Minibinder variants against a Moraxella protein-tyrosine-phosphatase

Target, a protein-tyrosine-phosphatase from Moraxella: MTTPRSILFVCLGNICRSPSAEAVMRAKLTKFLPDIHLDSAGTAGYHIGNPPDPRAIAIGQSLGFDLGKLRARQVSLEDFYEFELIFAMDETNLSDLQTLKNTAMMHANGRDMAKLSLFDPEGQSVADPYYGDEQDFKQMYAHLQHIADQHIAKWQLD

Starting binder: MPAFAFLYLYENPDSGREIHEKLEKTKSRKEAEKVIEEFFKNEGFPEENIEEFVEYFKRRFRI

This is the structural model for those sequences.
């Protein structure tokens, strides 16, 4: 398996799941792939410019994941040309991203397109913790770390 | 699979921010659906599109 050069993590608002996935993957990949380009974005734009959810920041920090410098942004059509992999956090994110990918394909002009899939290689969605409590955020991080370890094993980095 | 509501909100993030703020203040599904319907009716959308907006928010928000 070849290792990726760039990965974008995408959820709805880019304040809970996708910035946490980015931070988890950065923490786990930096020693193996120091030049990898990692980023995150949201399918919706209503949090643009905001830091991650304070609960994601606090629990992430307690686990060794740094989200403090991240700011929400919306997915762009250019992301489909610039990233090798785009990971959706859930099935609704994936459906919305496929719609955007179809639009980007019409303007590709021969450029390669990002491979789009769910982040969980077992096909499960990462649950949205936004309306939940501390335990929902802890469960989110446990799931994200498990997924990260599966990708690292698949890429033969561990 | 109706992509219209998603694409409109993707292209109009300020409208998405406004409706999201209104929905955060609602206390029931019936109230949330009414807020969505009134918001997009006031933006000039026909009933067919309004139904797609309601579905968009039901799939993505706790309503």
């Amino acid at each position: 398996m070849t290792t990726p050069r760039s990965i974008l993590f995408v959820c709805l608002g880019n304040i809970c799941r996708s910035p946490s996935a980015e931070a988890v993957m950065r923490a786990k990949l930096t020693k193996f792939l120091p030049d990898i380009h990692l980023d995150s974005a949201g399918t919706a734009g209503y949090h643009i410019g905001n830091p991650p959810d304070p609960r994601a920041i606090a629990i992430g920090q307690s686990l060794g994941f740094d989200l403090g410098k991240l700011r929400a942004r919306q997915v762009s059509l250019e992301d489909f040309y610039e990233f090798e992999l785009i990971f959706a956090m859930d099935e609704t994110n994936l459906s919305d991203l496929q719609t955007l990918k179809n639009t980007a394909m019409m303007h590709a002009n021969g450029r390669d397109m990002a491979k789009l899939s769910l982040f969980d290689p077992e096909g499960q969605s990462v649950a949205d913790p936004y309306y939940g409590d501390e335990q929902d955020f802890k469960q989110m991080y446990a799931h994200l770390q498990h997924i990260a370890d599966q990708h690292i094993a698949k890429w033969q980095l561990d | 699979m109706p992509a219209f509501a998603f694409l409109y909100l993707y292209e109009n993030p300020d409208s998405g921010r406004e409706i999201h703020e209104k929905l955060e203040k609602t206390k029931s599904r019936k109230e949330a659906e009414k807020v969505i319907e009134e918001f997009f009716k006031n933006e000039g959308f026909p009933e067919e599109n309004i139904e797609e907006f309601v579905e968009y928010f039901k799939r993505r928000f706790r309503i």

All structures and outcomes described here were computed, and remain predictions untested by experiment.

1. The variant with arginine in place of the binder's Glu37 was predicted to bind about as strongly as the baseline, the starting design. Neither side chain made lasting contact with the target from this site in helix 3, which probably explains why reversing the charge mattered so little. Binder Arg59 picked up a contact with target Thr92, but the mutation was not kept.

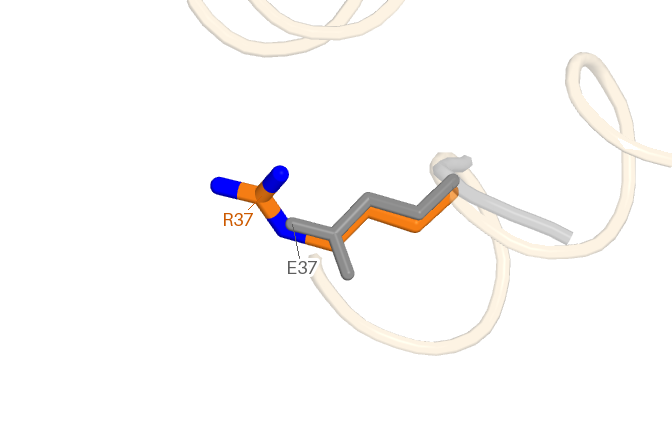
Arginine in place of Glu37, with no target residue near enough to draw; close-ups show old side chains in gray, new ones in orange and target residues in blue. These views use one predicted model apiece and draw its polar contacts as dashes; the text counts only contacts that most of the models share.

2. With lysine in place of Leu9 and glutamate in place of Pro13, the binder performed far worse than the baseline in the prediction. It could no longer be placed reliably on the target. Leu9, in helix 1, had made no stable target contact, and Pro13, in helix 2, had only grazed target Gly45, so the old contacts did not explain the loss. The two residues may have helped shape the binder itself.

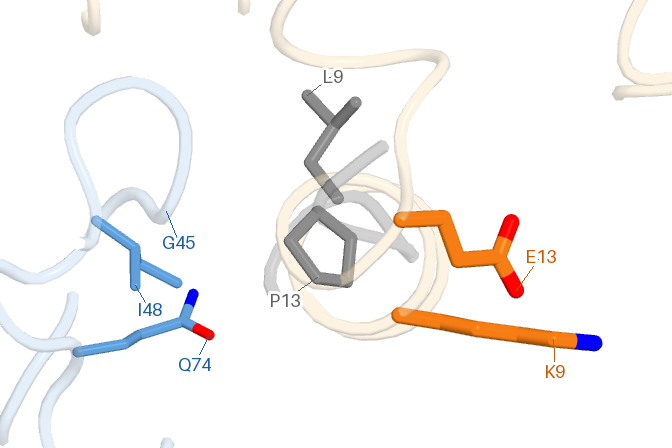
Lysine in place of Leu9 and glutamate in place of Pro13, overlaid on the baseline pose, with target Gly45, Ile48 and Gln74.

3. Lysine in place of the binder's Arg29 tended to leave predicted binding alone. The mutation preserved a positive charge in helix 3, and neither residue engaged the target. The baseline stayed as it was.

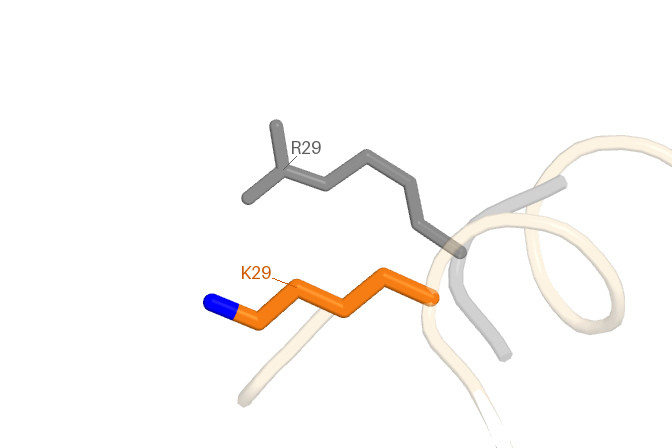
Lysine in place of Arg29, with no target residue near enough to draw.

4. Once the binder had leucine in place of Phe6 and glycine in place of Arg62, predicted affinity was lower. In helix 1, Phe6 had packed against target Thr43, Asp96, Thr99 and Leu100, whereas the smaller leucine reached only Asp96 and Thr99. Glycine gave up the packing of Arg62, in the C-terminal loop, against target Tyr131, and binder Tyr10 lost its packing on target Val75. New contacts from binder Glu24 to target Tyr130 and Tyr131, and from binder Arg59 to target Thr92, evidently did not compensate. Either mutation could have been responsible.

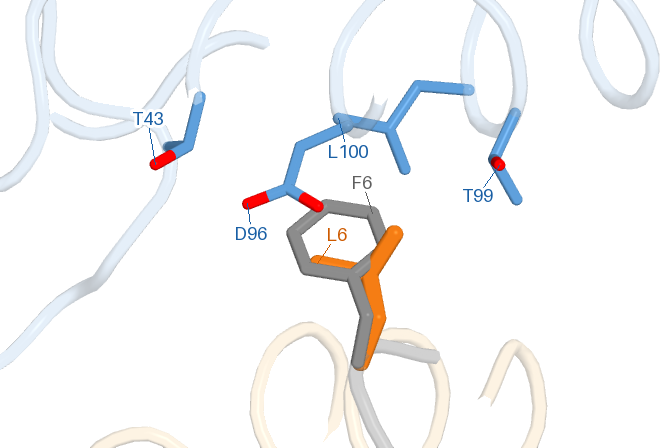
Leucine in place of Phe6, with target Thr43, Asp96, Thr99 and Leu100.

5. The variant with valine in place of Tyr10 was predicted to bind less strongly than the baseline. From helix 1, the tyrosine had rested against target Gln74, Val75 and Leu100 and formed a hydrogen bond to the backbone of Val75. Valine only brushed target Thr43, Gln74 and Val75. Being short and without a hydroxyl, it apparently could supply neither the packing nor the polar anchor.

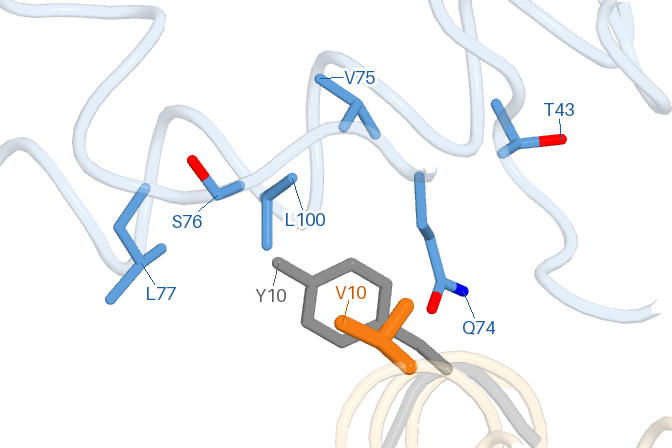
Valine in place of Tyr10, with target residues including Gln74, Val75 and Leu100.

6. With leucine in place of Phe61, the binder performed better than the baseline in the prediction. The phenylalanine, in the C-terminal loop, had packed against target Tyr46, while leucine made only light contact with target Leu12, Tyr46 and Tyr131. Binder Glu24 gained packing on target Tyr130. The smaller side chain may have let the neighboring surfaces settle together, though its own contacts did not account for the gain. This variant became the baseline.

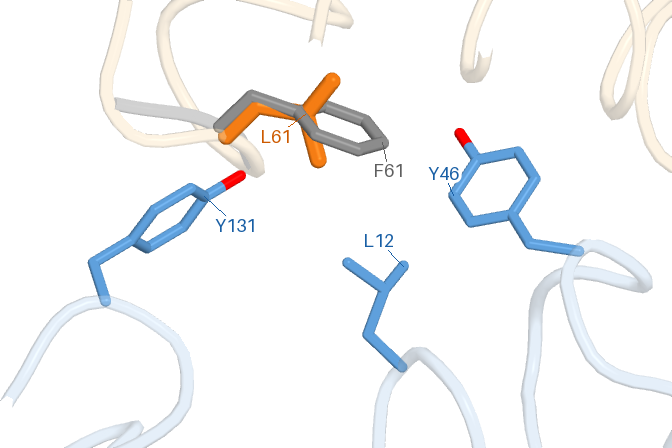
Leucine in place of Phe61, with target Leu12, Tyr46 and Tyr131.

7. Tyrosine in place of Arg17, together with histidine in place of Arg60, worsened predicted binding greatly. In the current baseline, Arg17 in helix 2 formed a hydrogen bond to the backbone of target Gly45; tyrosine lost it and merely skimmed target Tyr46. In helix 4, His60 kept the packing of Arg60 against target Leu12 and Thr92, but offered target Asp96 packing and a hydrogen bond instead of a salt bridge. Histidine is shorter and mostly uncharged, so it probably made a poorer partner for the aspartate.

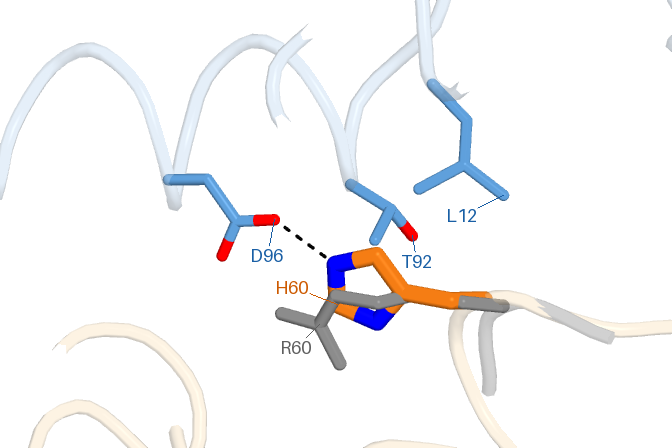
Histidine in place of Arg60, with target Leu12, Thr92 and Asp96.

8. With only tyrosine in place of Arg17, predicted affinity was lower than for the baseline. The hydrogen bond to target Gly45 again gave way to a glancing contact with target Tyr46. A long, flexible hydrogen-bond donor seemed to suit the backbone of this target loop better than a rigid ring. The loss was smaller than in variant 7, suggesting that His60 had added a cost of its own.

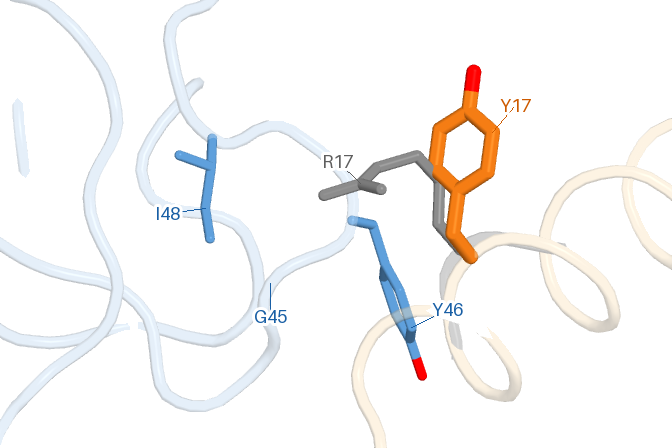
Tyrosine in place of Arg17, with target Gly45, Tyr46 and Ile48.

9. The variant with tyrosines in place of both Phe6 and Leu7 was predicted to bind much less strongly than the baseline. Binder Tyr7 kept the leucine's packing on target Thr99 and added a hydrogen bond to target Thr103. Binder Tyr6, however, lost touch with target Thr43 and Leu100, and binder Tyr10 no longer packed on target Val75. The added hydroxyl or bulk may have shifted helix 1, but the two mutations could not be judged separately.

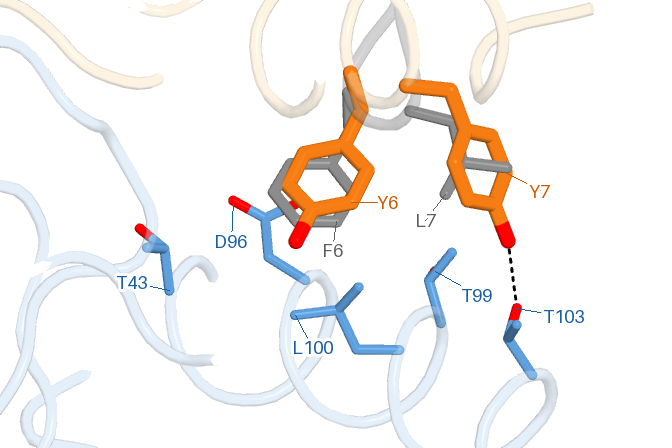
Tyrosines in place of Phe6 and Leu7, with target Thr43, Asp96, Thr99, Leu100 and Thr103.

10. With histidine in place of Phe6, the binder performed worse than the baseline in the prediction. Histidine retained only target Asp96 and Thr99 as partners, and binder Tyr10 again lost its packing on target Val75. Binder Arg59 gained packing and a hydrogen bond with target Thr92, to no net benefit. A polar ring seemed a poor match for a site lined partly by target Leu100.

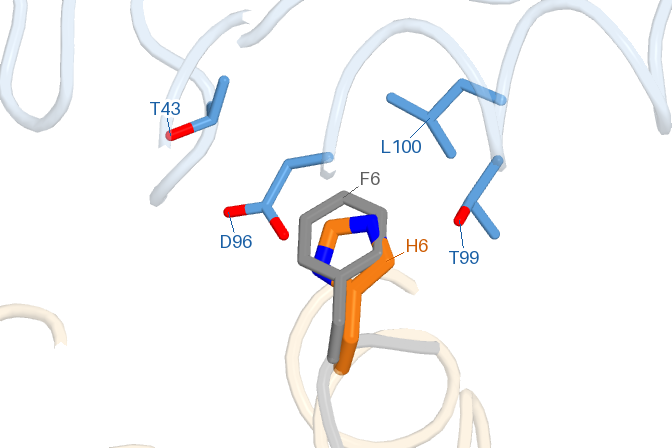
Histidine in place of Phe6, with target Thr43, Asp96, Thr99 and Leu100.

11. Glutamate in place of Tyr10, with alanine in place of Arg62, worsened predicted binding severely. No dependable bound arrangement emerged. The mutations removed both the ring anchored at target Val75 and the long side chain lying against target Tyr131, to which Arg62 had also made a backbone hydrogen bond. Weakening two separate parts of the interface at once was a plausible cause.

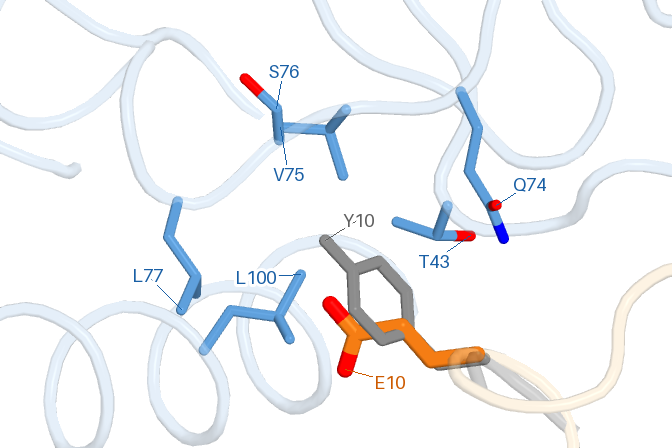
Glutamate in place of Tyr10, overlaid on the baseline pose, with target residues including Gln74, Val75 and Leu100.

12. With only leucine in place of Phe6, predicted affinity was essentially unchanged, and the baseline was retained. Like histidine, leucine lost target Thr43 and Leu100, so losing those contacts was not in itself decisive. Here binder Tyr10 stayed on target Val75 and gained packing on target Leu77 and a hydrogen bond to its backbone. Nonpolar character therefore seemed more important than a ring at position 6. The result also pointed to Gly62 as the likelier cause in variant 4, although that variant had still carried Phe61.

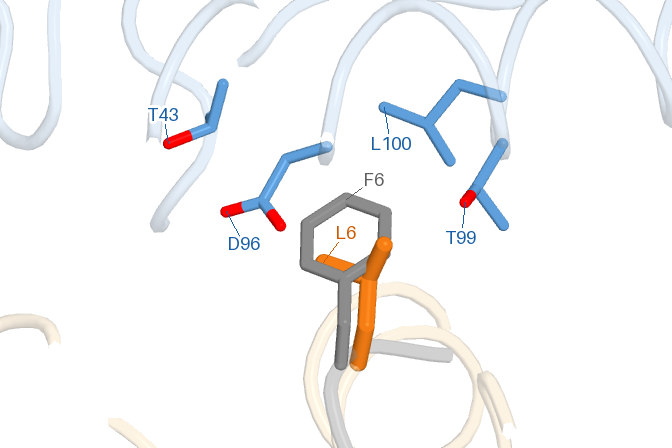
Leucine in place of Phe6, with target Thr43, Asp96, Thr99 and Leu100.

13. The variant with arginine in place of Phe6 and tryptophan in place of Arg60 was predicted to bind far less strongly than the baseline. Its position on the target was too uncertain to assign contacts. Both original residues had touched target Asp96, so putting a charge at the nonpolar position and a bulky ring at the salt-bridging one may have disrupted the same patch twice.

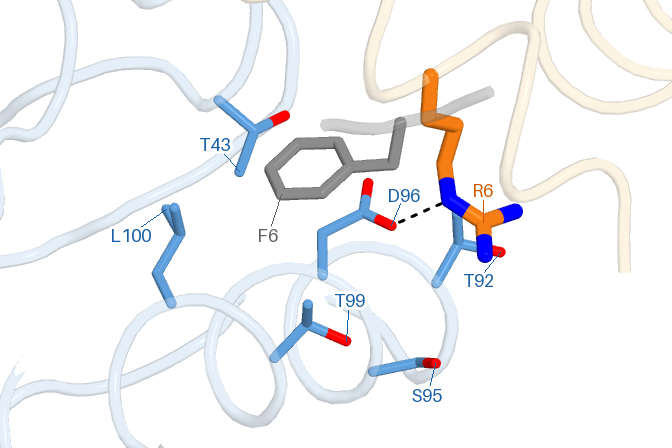
Arginine in place of Phe6, with target residues including Thr43, Asp96, Thr99 and Leu100.

14. With histidine in place of Phe6 and lysine in place of Tyr10, the binder performed far worse than the baseline in the prediction. No convincing complex was obtained. Histidine alone had cost less in variant 10, so lysine probably deepened the loss by replacing the other helix 1 ring near target Leu100 with a flexible, charged chain.

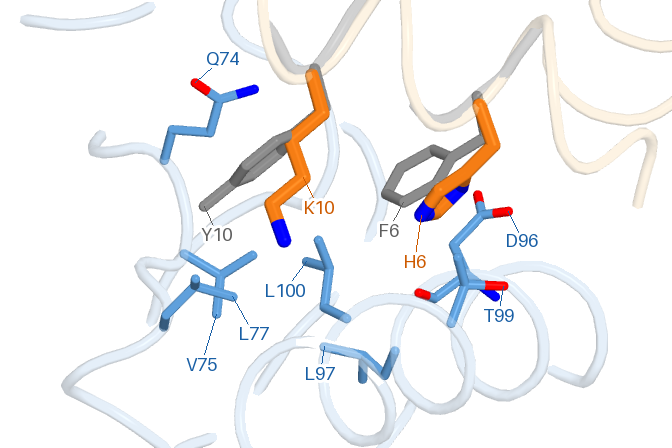
Histidine in place of Phe6 and lysine in place of Tyr10, overlaid on the baseline pose, with target residues including Gln74, Val75, Asp96 and Leu100.

15. Aspartate in place of the binder's Pro2, with serine in place of its Pro46, tended to improve predicted binding. Both prolines had been in loops, with no lasting target contact. Ser46 made none either, and Asp2 lay near target Asp96, a pairing of like charges that would normally repel. The contacts thus did not explain the gain, and neither mutation could be credited alone. Both were carried into the new baseline.

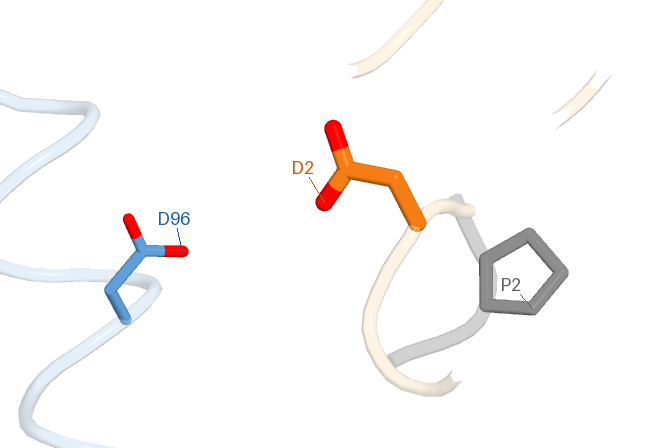
Aspartate in place of Pro2, with target Asp96.

16. Once the binder had arginine in place of Phe6 and asparagine in place of Leu61, predicted affinity was much lower. Arg6 formed a salt bridge with target Asp96 and a hydrogen bond to target Thr99, but missed target Thr43 and Leu100. Asn61 kept only a faint contact with target Tyr131, and binder Arg62 lost its backbone hydrogen bond to that residue. Binder Arg17 switched from the backbone of target Gly45 to that of Tyr46 and Ile48. The new polar bonds apparently could not make up for replacing two nonpolar side chains.

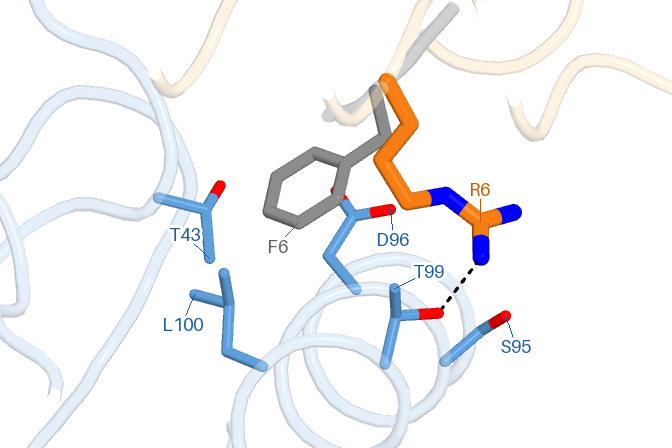
Arginine in place of Phe6, with target Thr43, Ser95, Asp96, Thr99 and Leu100.

17. The variant with glutamate in place of Ala3 and leucine in place of Phe6 was predicted to bind about as strongly as the baseline. In helix 1, Glu3 packed against target Thr99, which alanine had only grazed. Leu6 behaved as in variant 12, and binder Tyr10 again reached target Leu77. Binder Arg17 also gained a hydrogen bond to the backbone of target Tyr46. The extra contacts brought no clear advantage, and neither mutation was kept.

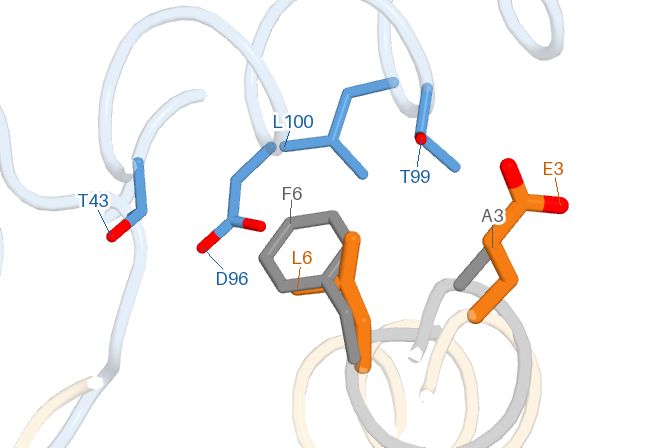
Glutamate in place of Ala3 and leucine in place of Phe6, with target Thr43, Asp96, Thr99 and Leu100.

The best design was variant 15, with aspartate in place of Pro2, serine in place of Pro46 and leucine in place of Phe61. It was predicted to bind better than the starting design, with a confidently modelled interface.

Final binder: MDAFAFLYLYENPDSGREIHEKLEKTKSRKEAEKVIEEFFKNEGFSEENIEEFVEYFKRRLRI

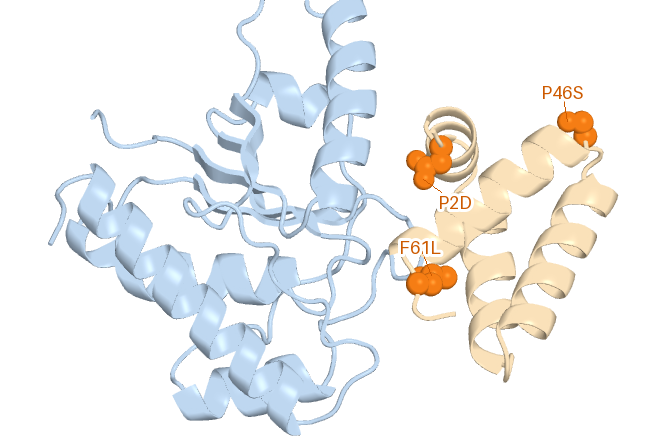
The final complex, with the target in pale blue, the binder in pale orange and the side chains that differ from the start as orange spheres.

The predictions favored a nonpolar face on binder helix 1: phenylalanine or leucine at position 6 against target Asp96 and Thr99, and tyrosine at position 10 for both packing and a backbone hydrogen bond at target Val75. They favored arginine at binder position 17 for the backbone around target Gly45 and, less certainly because these were changed only in pairs, at position 60 for target Asp96 and position 62 for target Tyr131. Leucine was preferred to phenylalanine at position 61. Binder His20 and Glu24 met target Tyr46 and Tyr130, respectively, but were never varied.

The predictions argued against polar or charged residues at binder position 6, short or charged ones at position 10, tyrosine at position 17, and charges at positions 9 and 13 together. Added hydrogen bonds or salt bridges did not rescue variants that disturbed the nonpolar packing.